# A nanobody against a WIYLD domain-containing protein

Let's begin with a glycine. It sits in a short loop between helices of our target, a WIYLD domain-containing protein from the Andropogoneae grasses, and having no side chain, it leaves its backbone unusually exposed.

Here is the target: MPARRPRKGNRRIDAAIDHFGAMGYAARDIRAVVADLLKVYGGPGPDVWRVLEEGSYELVQNRIFEIEEEEKQKQDQQLLLEYHQQQDGQQVEDEPPQVG

And here is our starting binder, a nanobody: QVQLQESGGGLVQAGGSLRLSCAASGRTSSLYAMGWFRQAPGKEREFVTAIFLDDGTTNYADSVKGRFTISRDNAKNTAYLQMNSLKPEDTAVYYCAGKAPFGNVYSLRYDYWGQGTQVTVSS

Predicted starting complex, target first:
Amino acid sequence: MPARRPRKGNRRIDAAIDHFGAMGYAARDIRAVVADLLKVYGGPGPDVWRVLEEGSYELVQNRIFEIEEEEKQKQDQQLLLEYHQQQDGQQVEDEPPQVG
Amino acid sequence: QVQLQESGGGLVQAGGSLRLSCAASGRTSSLYAMGWFRQAPGKEREFVTAIFLDDGTTNYADSVKGRFTISRDNAKNTAYLQMNSLKPEDTAVYYCAGKAPFGNVYSLRYDYWGQGTQVTVSS
């Protein structure tokens, strides 16, 4: 029978990129997330890919949500630090001097 | 850290065109994407379009596909929104937004926002 299954590696990452791109994620970020998960599960191979593809990429989607929440928490902490710094130190100008 | 300055809003008749600009200044090397949102009176702010600054990939709300085009000039740290075939339903304050960290460009979780520019489309 002619092979109708996805091509190894290359096609499978493209399918993941297409899936998440429609949801508003950049291709480079999906590549990075998938690469990290492949590494966690023992490297690229058809068995590991099948696990990542299960449930419409449920494992990949869950990892994306974790990263988004981590980045949001880091940003919230950074904004709070900047807010408190502005309240405590009104002597600092809008841009610090950078004269050598 | 990043400041966004919109320009180009105004009054236009239905069927007309406008081009909005958004100039980014400050720590712009951290920006992942720039986008446009809009808010009509009494409505929630909604996604219009976004562009990834590294590869130029674009996303559009269905309501503006084929009429609006986002583009960027990375040397000037500026995003542009070309709005054609404008309809009265496009009347809103248009906000430029900048996103630093990884994430979904359709969400309202952008890190930097401009002050907004009014677009009014008369029938």
């Amino acid at each position: 029978m002619p092979a109708r299954r996805p091509r190894k590696g290359n096609r499978r990452i493209d399918a993941a990129i297409d899936h998440f791109g429609a949801m508003g994620y950049a291709a480079r970020d999906i590549r990075a997330v998938v690469a990290d998960l492949l590494k966690v599960y023992g490297g690229p191979g058809p068995d590991v890919w099948r696990v990542l593809e299960e449930g419409s990429y449920e494992l990949v989607q869950n990892r994306i949500f974790e990263i988004e929440e981590e980045e949001k928490q880091k940003q919230d902490q950074q904004l709070l630090l900047e807010y408190h710094q502005q309240q405590d130190g009104q002597q600092v100008e809008d841009e610090p001097p950078q004269v050598g | 850290q990043v400041q966004l300055q919109e320009s180009g809003g105004g009054l236009v008749q239905a069927g007309g065109s406008l081009r909005l600009s958004c100039a980014a200044s400050g720590r712009t090397s951290s920006l992942y994407a720039m986008g446009w949102f809009r808010q009509a009176p009494g409505k929630e702010r909604e996604f219009v379009t976004a562009i990834f600054l590294d590869d130029g990939t674009t996303n559009y709300a269905d309501s503006v596909k084929g009429r609006f085009t986002i583009s960027r000039d990375n040397a000037k740290n500026t995003a542009y929104l070309q709005m054609n075939s404008l309809k009265p339903e496009d009347t809103a304050v248009y906000y430029c937004a900048g996103k630093a960290p990884f994430g979904n460009v359709y969400s309202l979780r952008y890190d930097y926002w401009g002050q907004g520019t009014q677009v009014t489309v008369s029938s």

Numbering runs sequentially along each chain, without any antibody scheme. Our glycine is the target's Gly24, with Met23 before it and Tyr25 and Ala26 after. Every structure and every effect on binding you will meet comes from computation, with no experiment behind it.

Each mutant is built on the best design so far, which I call the parent, and compared with it. Mutations are always in the binder.

## The CDR3 loop

We start with P101S/N104Y, both in CDR3. The starting design has no reliable placement on the target, so we can't say what its Pro101 or Asn104 touches. Once the pair is introduced, the predicted interaction weakens. The mutant has no reliable placement either, leaving no contacts to explain why.

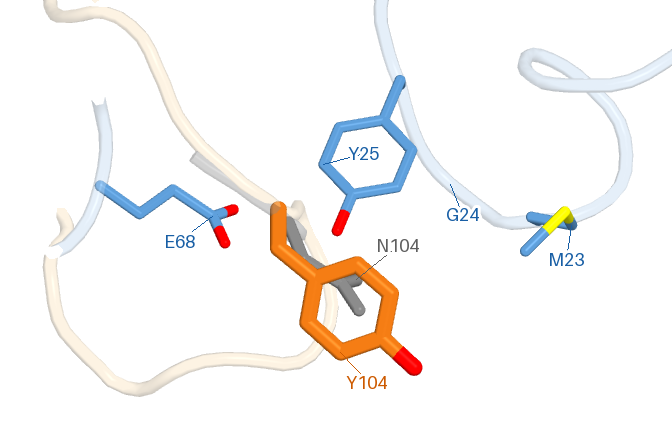
N104Y near the target's Met23, Gly24, Tyr25 and Glu68, with the old side chain gray, the new one orange and target residues blue. Here and below, any dashes link polar atoms that lie close in one sampled model; the text goes by what most predictions agree on, which may be fewer bonds.

Next comes N104T/D111N, again at CDR3 positions with no known contacts. Predicted engagement of the target intensifies, and this mutant becomes the parent. Now we have a pose: the binder's Thr104 hydrogen-bonds to the backbone of target Met23 and rests against Gly24 and Tyr25, while its Asn111 makes no lasting contact. Threonine's hydroxyl and methyl plausibly suit this mix of exposed backbone and aromatic ring, although we can't divide the credit between the mutations.

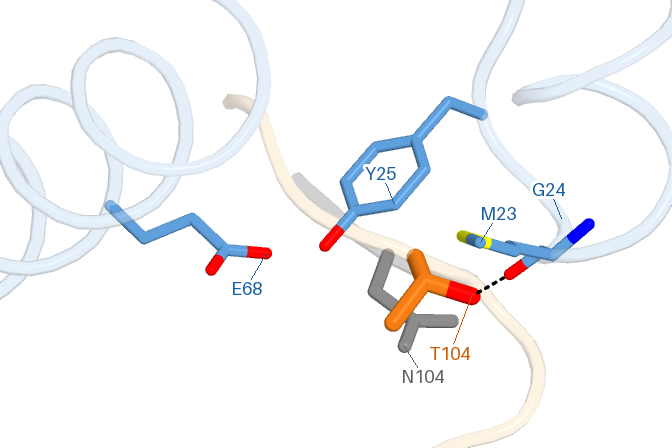
N104T beside the target's Met23, Gly24, Tyr25 and Glu68.

## Around the target's glycine loop

Consider F52V/N111S. The binder's Phe52, in CDR2, lies against target Ala26, and Asn111 has no regular partner. In this mutant, the modelled bond with the target is far weaker than in the parent. The pose becomes uncertain. Valine may be too short to cover Ala26, but the serine could matter too.

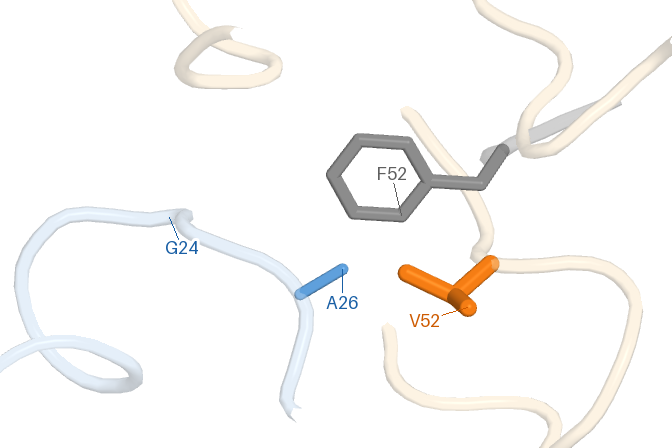
F52V with the target's Gly24 and Ala26.

D54Q/T104A replaces CDR2's Asp54, which forms a salt bridge with target Arg28, and Thr104, with its hydrogen bond to target Met23. The pair is predicted to leave the binder much less able to bind. No dependable pose survives. Glutamine lacks the charge and alanine the hydroxyl, so either loss could be responsible.

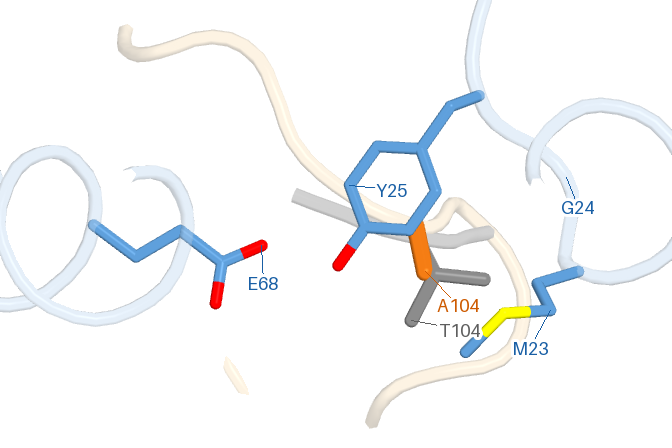
T104A facing the target's Met23, Gly24, Tyr25 and Glu68.

F52M/T104N changes the ring on target Ala26 and the threonine beside Met23. Once both are introduced, the computed interaction weakens sharply. The binder has no settled position. Methionine is more flexible than a ring, and asparagine returns position 104 to its starting state; both may loosen the fit.

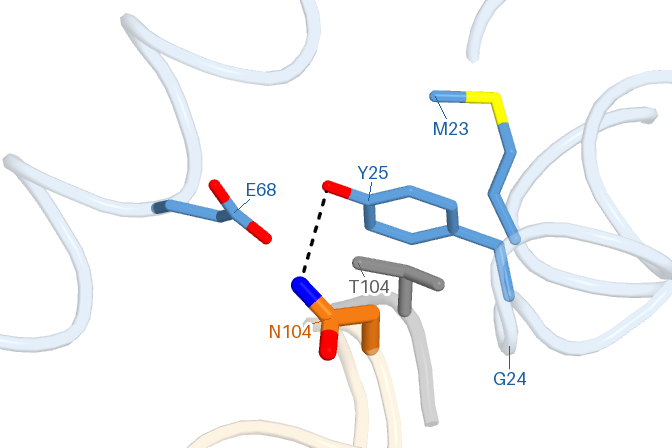
T104N next to the target's Met23, Gly24, Tyr25 and Glu68.

With Y32L/T104R we bring in CDR1, where Tyr32 just grazes target Ala26 and Asp29, and again replace the threonine lying on the target's loop. Predicted engagement wanes steeply. Without a trustworthy pose, I can only suggest that arginine is too long for the threonine's place. The leucine's part is unknown.

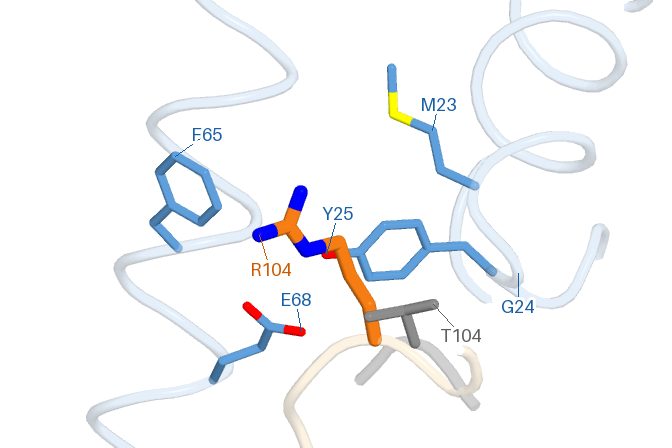
T104R, laid onto the parent's pose, with the target's Met23, Gly24, Tyr25, Phe65 and Glu68.

N111W is a single mutation, at a CDR3 residue with no consistent target contact. Here the predicted bond is weaker than in the parent, and the pose becomes unreliable. The contacts don't explain this; perhaps the bulky ring disturbs the shape of CDR3.

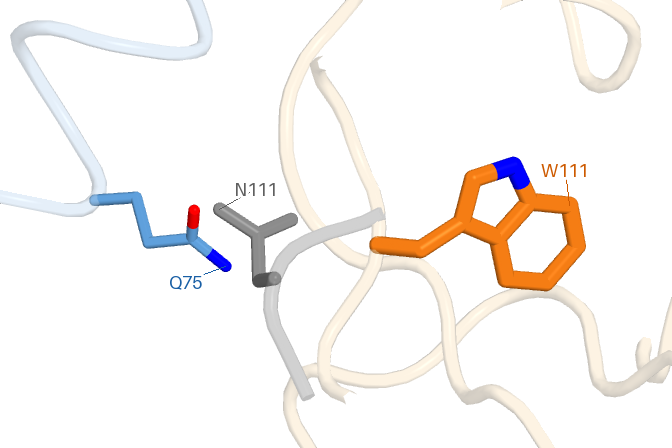
N111W, laid onto the parent's pose, near the target's Gln75.

F52N/T104N puts asparagine in place of both the ring on target Ala26 and the threonine bonded to Met23. We expect this mutant to be far less able to bind. It finds no convincing placement. A polar amide is probably poor cover for alanine's methyl, but the return to Asn104 might suffice to explain the loss.

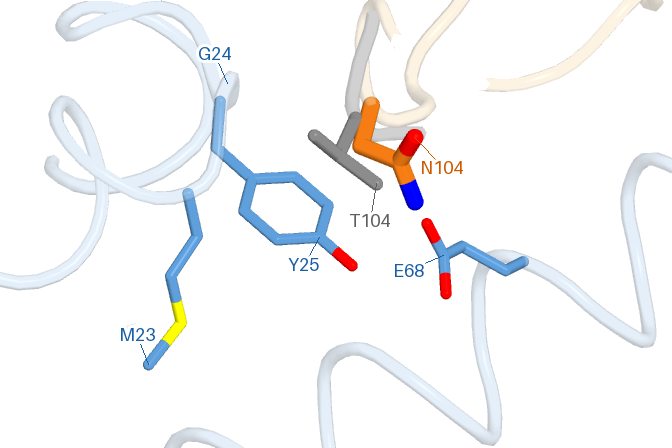
T104N alongside the target's Met23, Gly24, Tyr25 and Glu68.

Y32L/F52R alters the tyrosine brushing target Ala26 and Asp29, and the phenylalanine resting on Ala26. With these in place, the modelled interaction weakens greatly. Again there is no firm pose. Arginine would bring positive charge to a nonpolar spot not far from target Arg28, a possible cause, though it isn't tested alone.

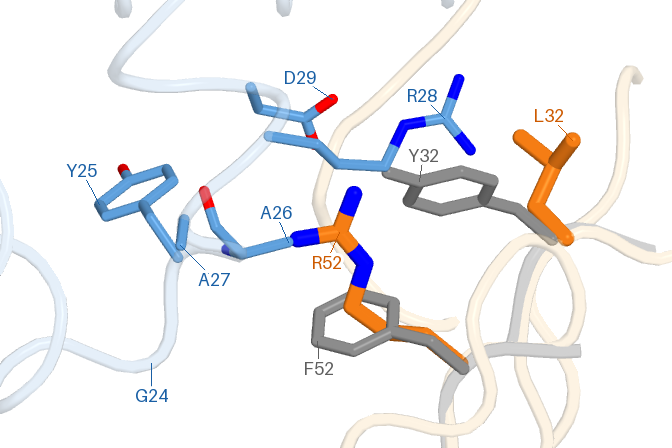
F52R and Y32L, laid onto the parent's pose, with the target's stretch from Gly24 to Asp29.

Now take T104R by itself, replacing the residue that bonds to target Met23 and lies on Gly24 and Tyr25. Computed engagement drops sharply, and the pose is lost. This time we can assign the effect to one mutation. Tyrosine, alanine, asparagine and arginine here have all appeared only in designs without a reliable pose, so I infer that the spot favors threonine's compact shape and hydroxyl.

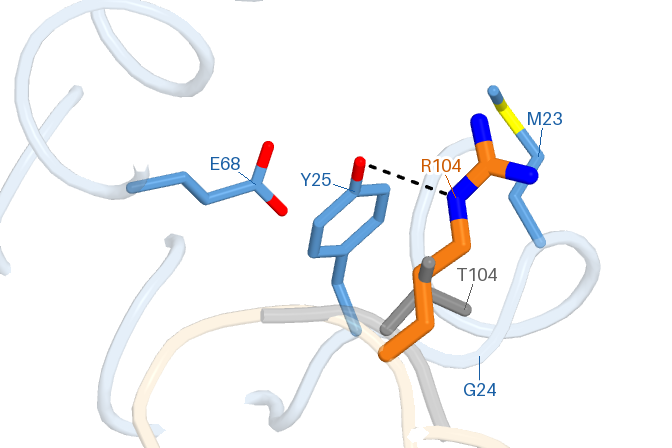
T104R against the target's Met23, Gly24, Tyr25 and Glu68.

## Either side of the CDR3 tip

In P101T/Y106D, the binder's Pro101 has no stable contact to give up, while its Tyr106 covers target Met23 and Gly24. The predicted bond is weaker than the parent's. No pose can be trusted. Aspartate, short and charged, seems a poor substitute for a ring lying on methionine, but we have changed two things.

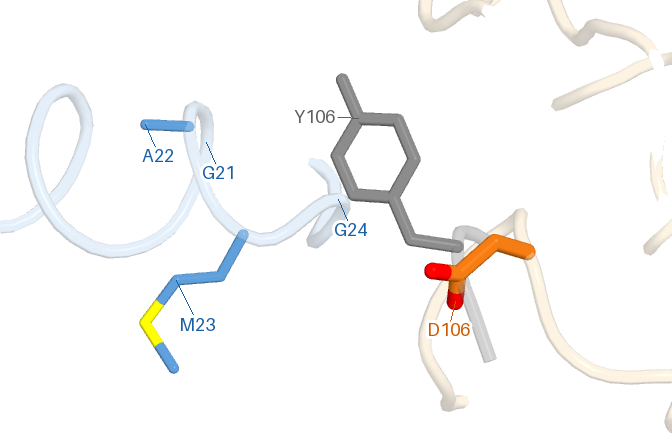
Y106D near the target's Gly21, Ala22, Met23 and Gly24.

So what about P101T alone, replacing only that unengaged proline? It is predicted to leave the binder far better able to bind, and it becomes the parent. Thr101 merely brushes target Glu71 and Gln75, too little to explain such a gain. Removing proline's backbone constraint may let CDR3 settle, though the earlier serine, in a different background, brought no evident benefit. The comparison also identifies Y106D as the liability in the previous mutant.

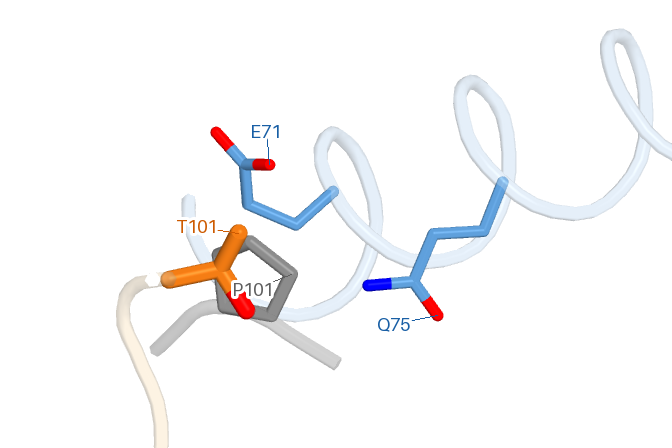
P101T with the target's Glu71 and Gln75.

## Where the three binder loops meet the target

Next is Y32F/D55K. In the current parent, Tyr32 leans on target Ala26 and Arg28 and hydrogen-bonds to Asp29, while CDR2's Asp55 lightly touches target Ala27. Once the pair is introduced, the predicted interaction weakens. Phe32 keeps the packing but lacks the hydrogen bond, and Lys55 comes close to the target's likewise positive Arg31. That repulsion may contribute, but we can't separate it from the missing hydroxyl.

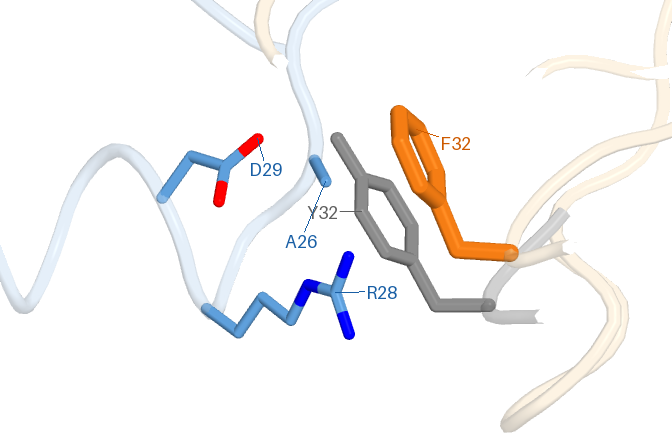
Y32F beside the target's Ala26, Arg28 and Asp29.

F52M/V105S changes Phe52, now resting on target Tyr25 and Ala26, and CDR3's Val105, which sits against target Gly24 and shares a backbone-to-backbone hydrogen bond with it. Modelled engagement wanes dramatically. The binder adopts a different pose, with Met52 on target Ala26 and Arg28 and Ser105 out of steady contact. Valine favors an extended backbone, so it may help hold that hydrogen bond in line, though losing the ring could equally shift the binder.

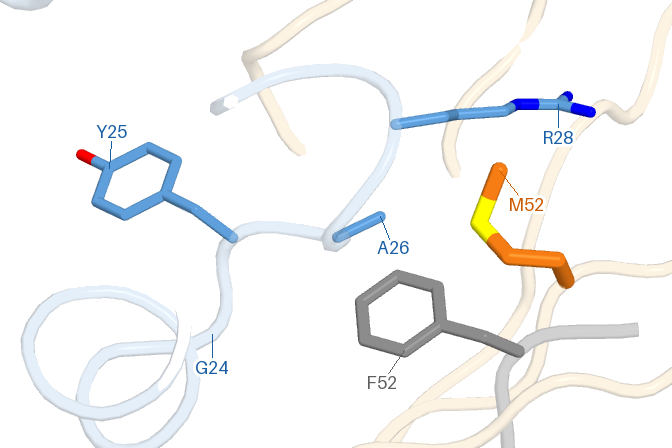
F52M with the target's Gly24, Tyr25, Ala26 and Arg28.

D55E/N59V stays within CDR2, where Asp55 skims target Ala27 and Asn59 hydrogen-bonds to the backbone of target Gly21. The computed bond with the target is weaker than in the parent. Glu55 does gain a salt bridge with target Arg31, but Val59 can't make the hydrogen bond and only grazes Gly21. Perhaps an exposed salt bridge doesn't repay that loss. Or length is the problem at 55, since neither longer side chain, positive or negative, has come with a gain.

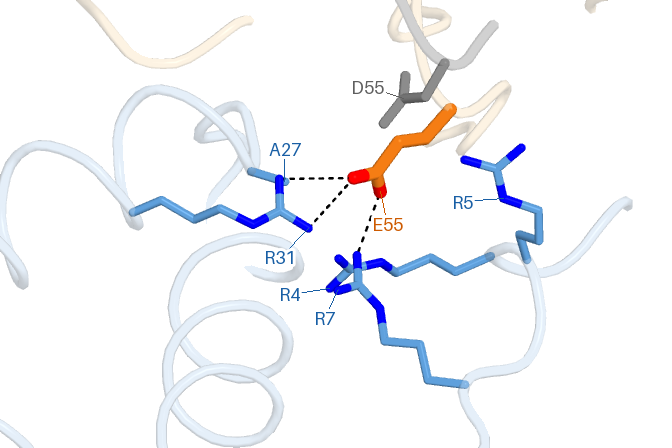
D55E among the target's Arg4, Arg5, Arg7, Ala27 and Arg31.

D54N/G103D moves a negative charge from CDR2 to CDR3. In this parent, Asp54 only just reaches target Arg28, and Gly103 lies in light contact with target Gly24, Tyr25, Asp29 and Glu68. The mutant is expected to be much less able to bind. Its pose changes: Asn54 still brushes Arg28, but Asp103 has no lasting contact. I suspect an aspartate is unwelcome in that tight, acidic space, although the neutralized position 54 may share the blame.

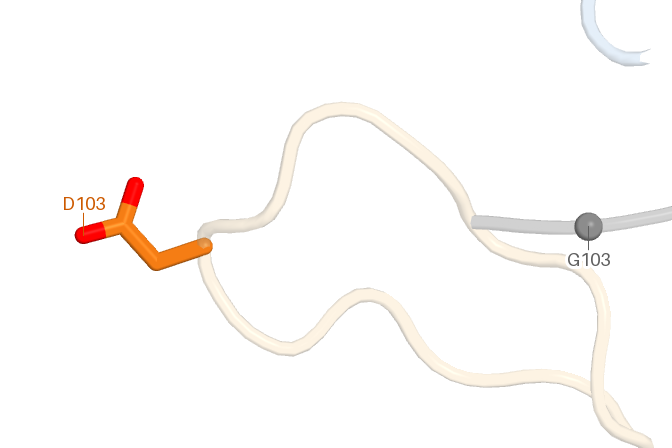
G103D, with the parent laid onto the new pose and no target residue close enough to draw.

Y32L/F52W replaces the tyrosine that touches target Ala26, Arg28 and Asp29, and the phenylalanine on Tyr25 and Ala26. With this pair, the predicted interaction strengthens, and we have a new parent. Leu32 packs against target Arg28 alone, Trp52 covers Tyr25 and Ala26, and the binder's Asp54 regains its salt bridge with Arg28. The broader ring may cover the loop better while the smaller leucine makes room, but neither is isolated. Notice that the hydrogen bond to Asp29 is dispensable here, and that Y32L's earlier losses may have come from its companions.

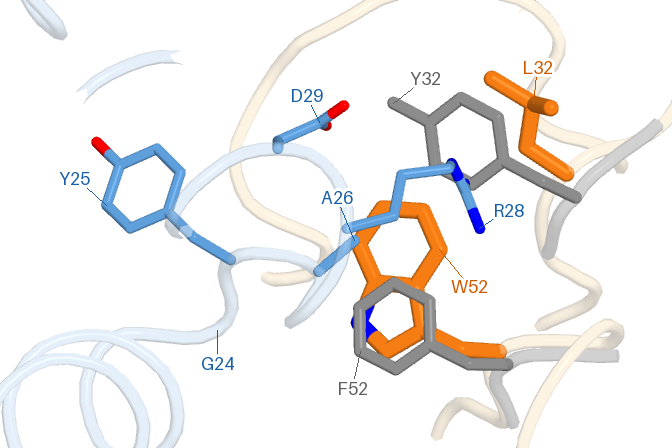
F52W and Y32L with the target's Gly24, Tyr25, Ala26, Arg28 and Asp29.

Now G103S/Y106D, which changes the glycine tucked near target Gly24, Tyr25, Asp29 and Glu68, and the tyrosine over Met23 and Gly24. Predicted engagement falls steeply, and no reliable pose remains. Y106D has already proved costly in the models, so we can't say what serine adds, though there may be little room for any side chain at 103.

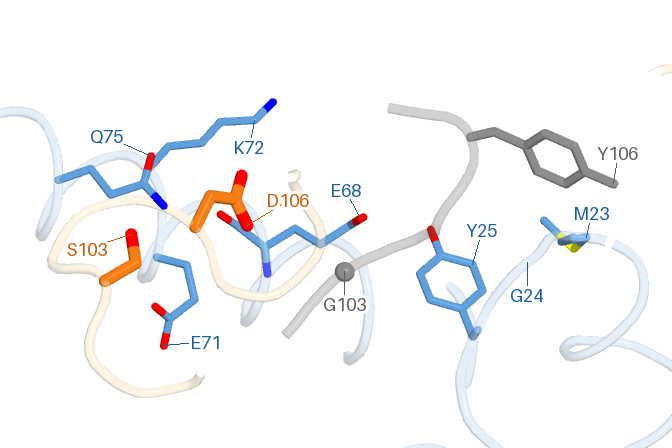
Y106D and G103S, laid onto the parent's pose, with the target's Met23, Gly24, Tyr25, Glu68, Glu71, Lys72 and Gln75.

## The whole interface

Our best design carries Y32L/F52W/P101T/N104T/D111N. It has a confidently modelled interface and is predicted to bind far better than the starting nanobody.

Here is its sequence: QVQLQESGGGLVQAGGSLRLSCAASGRTSSLLAMGWFRQAPGKEREFVTAIWLDDGTTNYADSVKGRFTISRDNAKNTAYLQMNSLKPEDTAVYYCAGKATFGTVYSLRYNYWGQGTQVTVSS

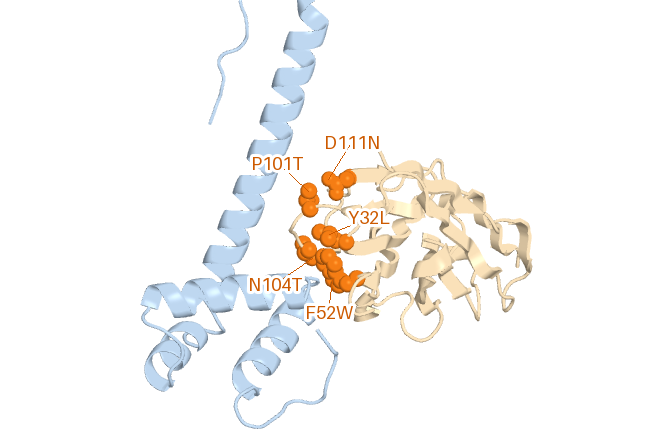
The final complex, with the target pale blue, the binder pale orange and the side chains that differ from the start as orange spheres.

So what does this target want? The predictions favor a binder that embraces the glycine loop and satisfies its backbone. Thr104, small and hydroxyl-bearing, bonds to target Met23, packs on Tyr25 and adds a backbone hydrogen bond with Glu68. Val105 pairs backbone to backbone with target Gly24, and Asn59's amide reaches the backbone of target Gly21. Aromatic rings cover the loop, Trp52 on target Tyr25 and Ala26 and Tyr106 on Met23 and Gly24.

On the helices, target Arg28 takes nonpolar packing from Leu32 and a negative charge from Asp54. The binder's Phe102 nestles against target Asp29, Val33, Ile64, Ile67 and Glu68, and its Arg109 lies along target Lys72 and hydrogen-bonds to Gln75, though neither is tested by mutation. At binder position 101, the predictions strongly prefer threonine to proline.

The clearest things to avoid are arginine at 104, aspartate at 106 and tryptophan at 111. More tentatively, since the evidence comes from paired mutations, the predictions favor keeping a ring at 52, glycine at 103 and valine at 105, and keeping positive charge at 55 away from the target's Arg31.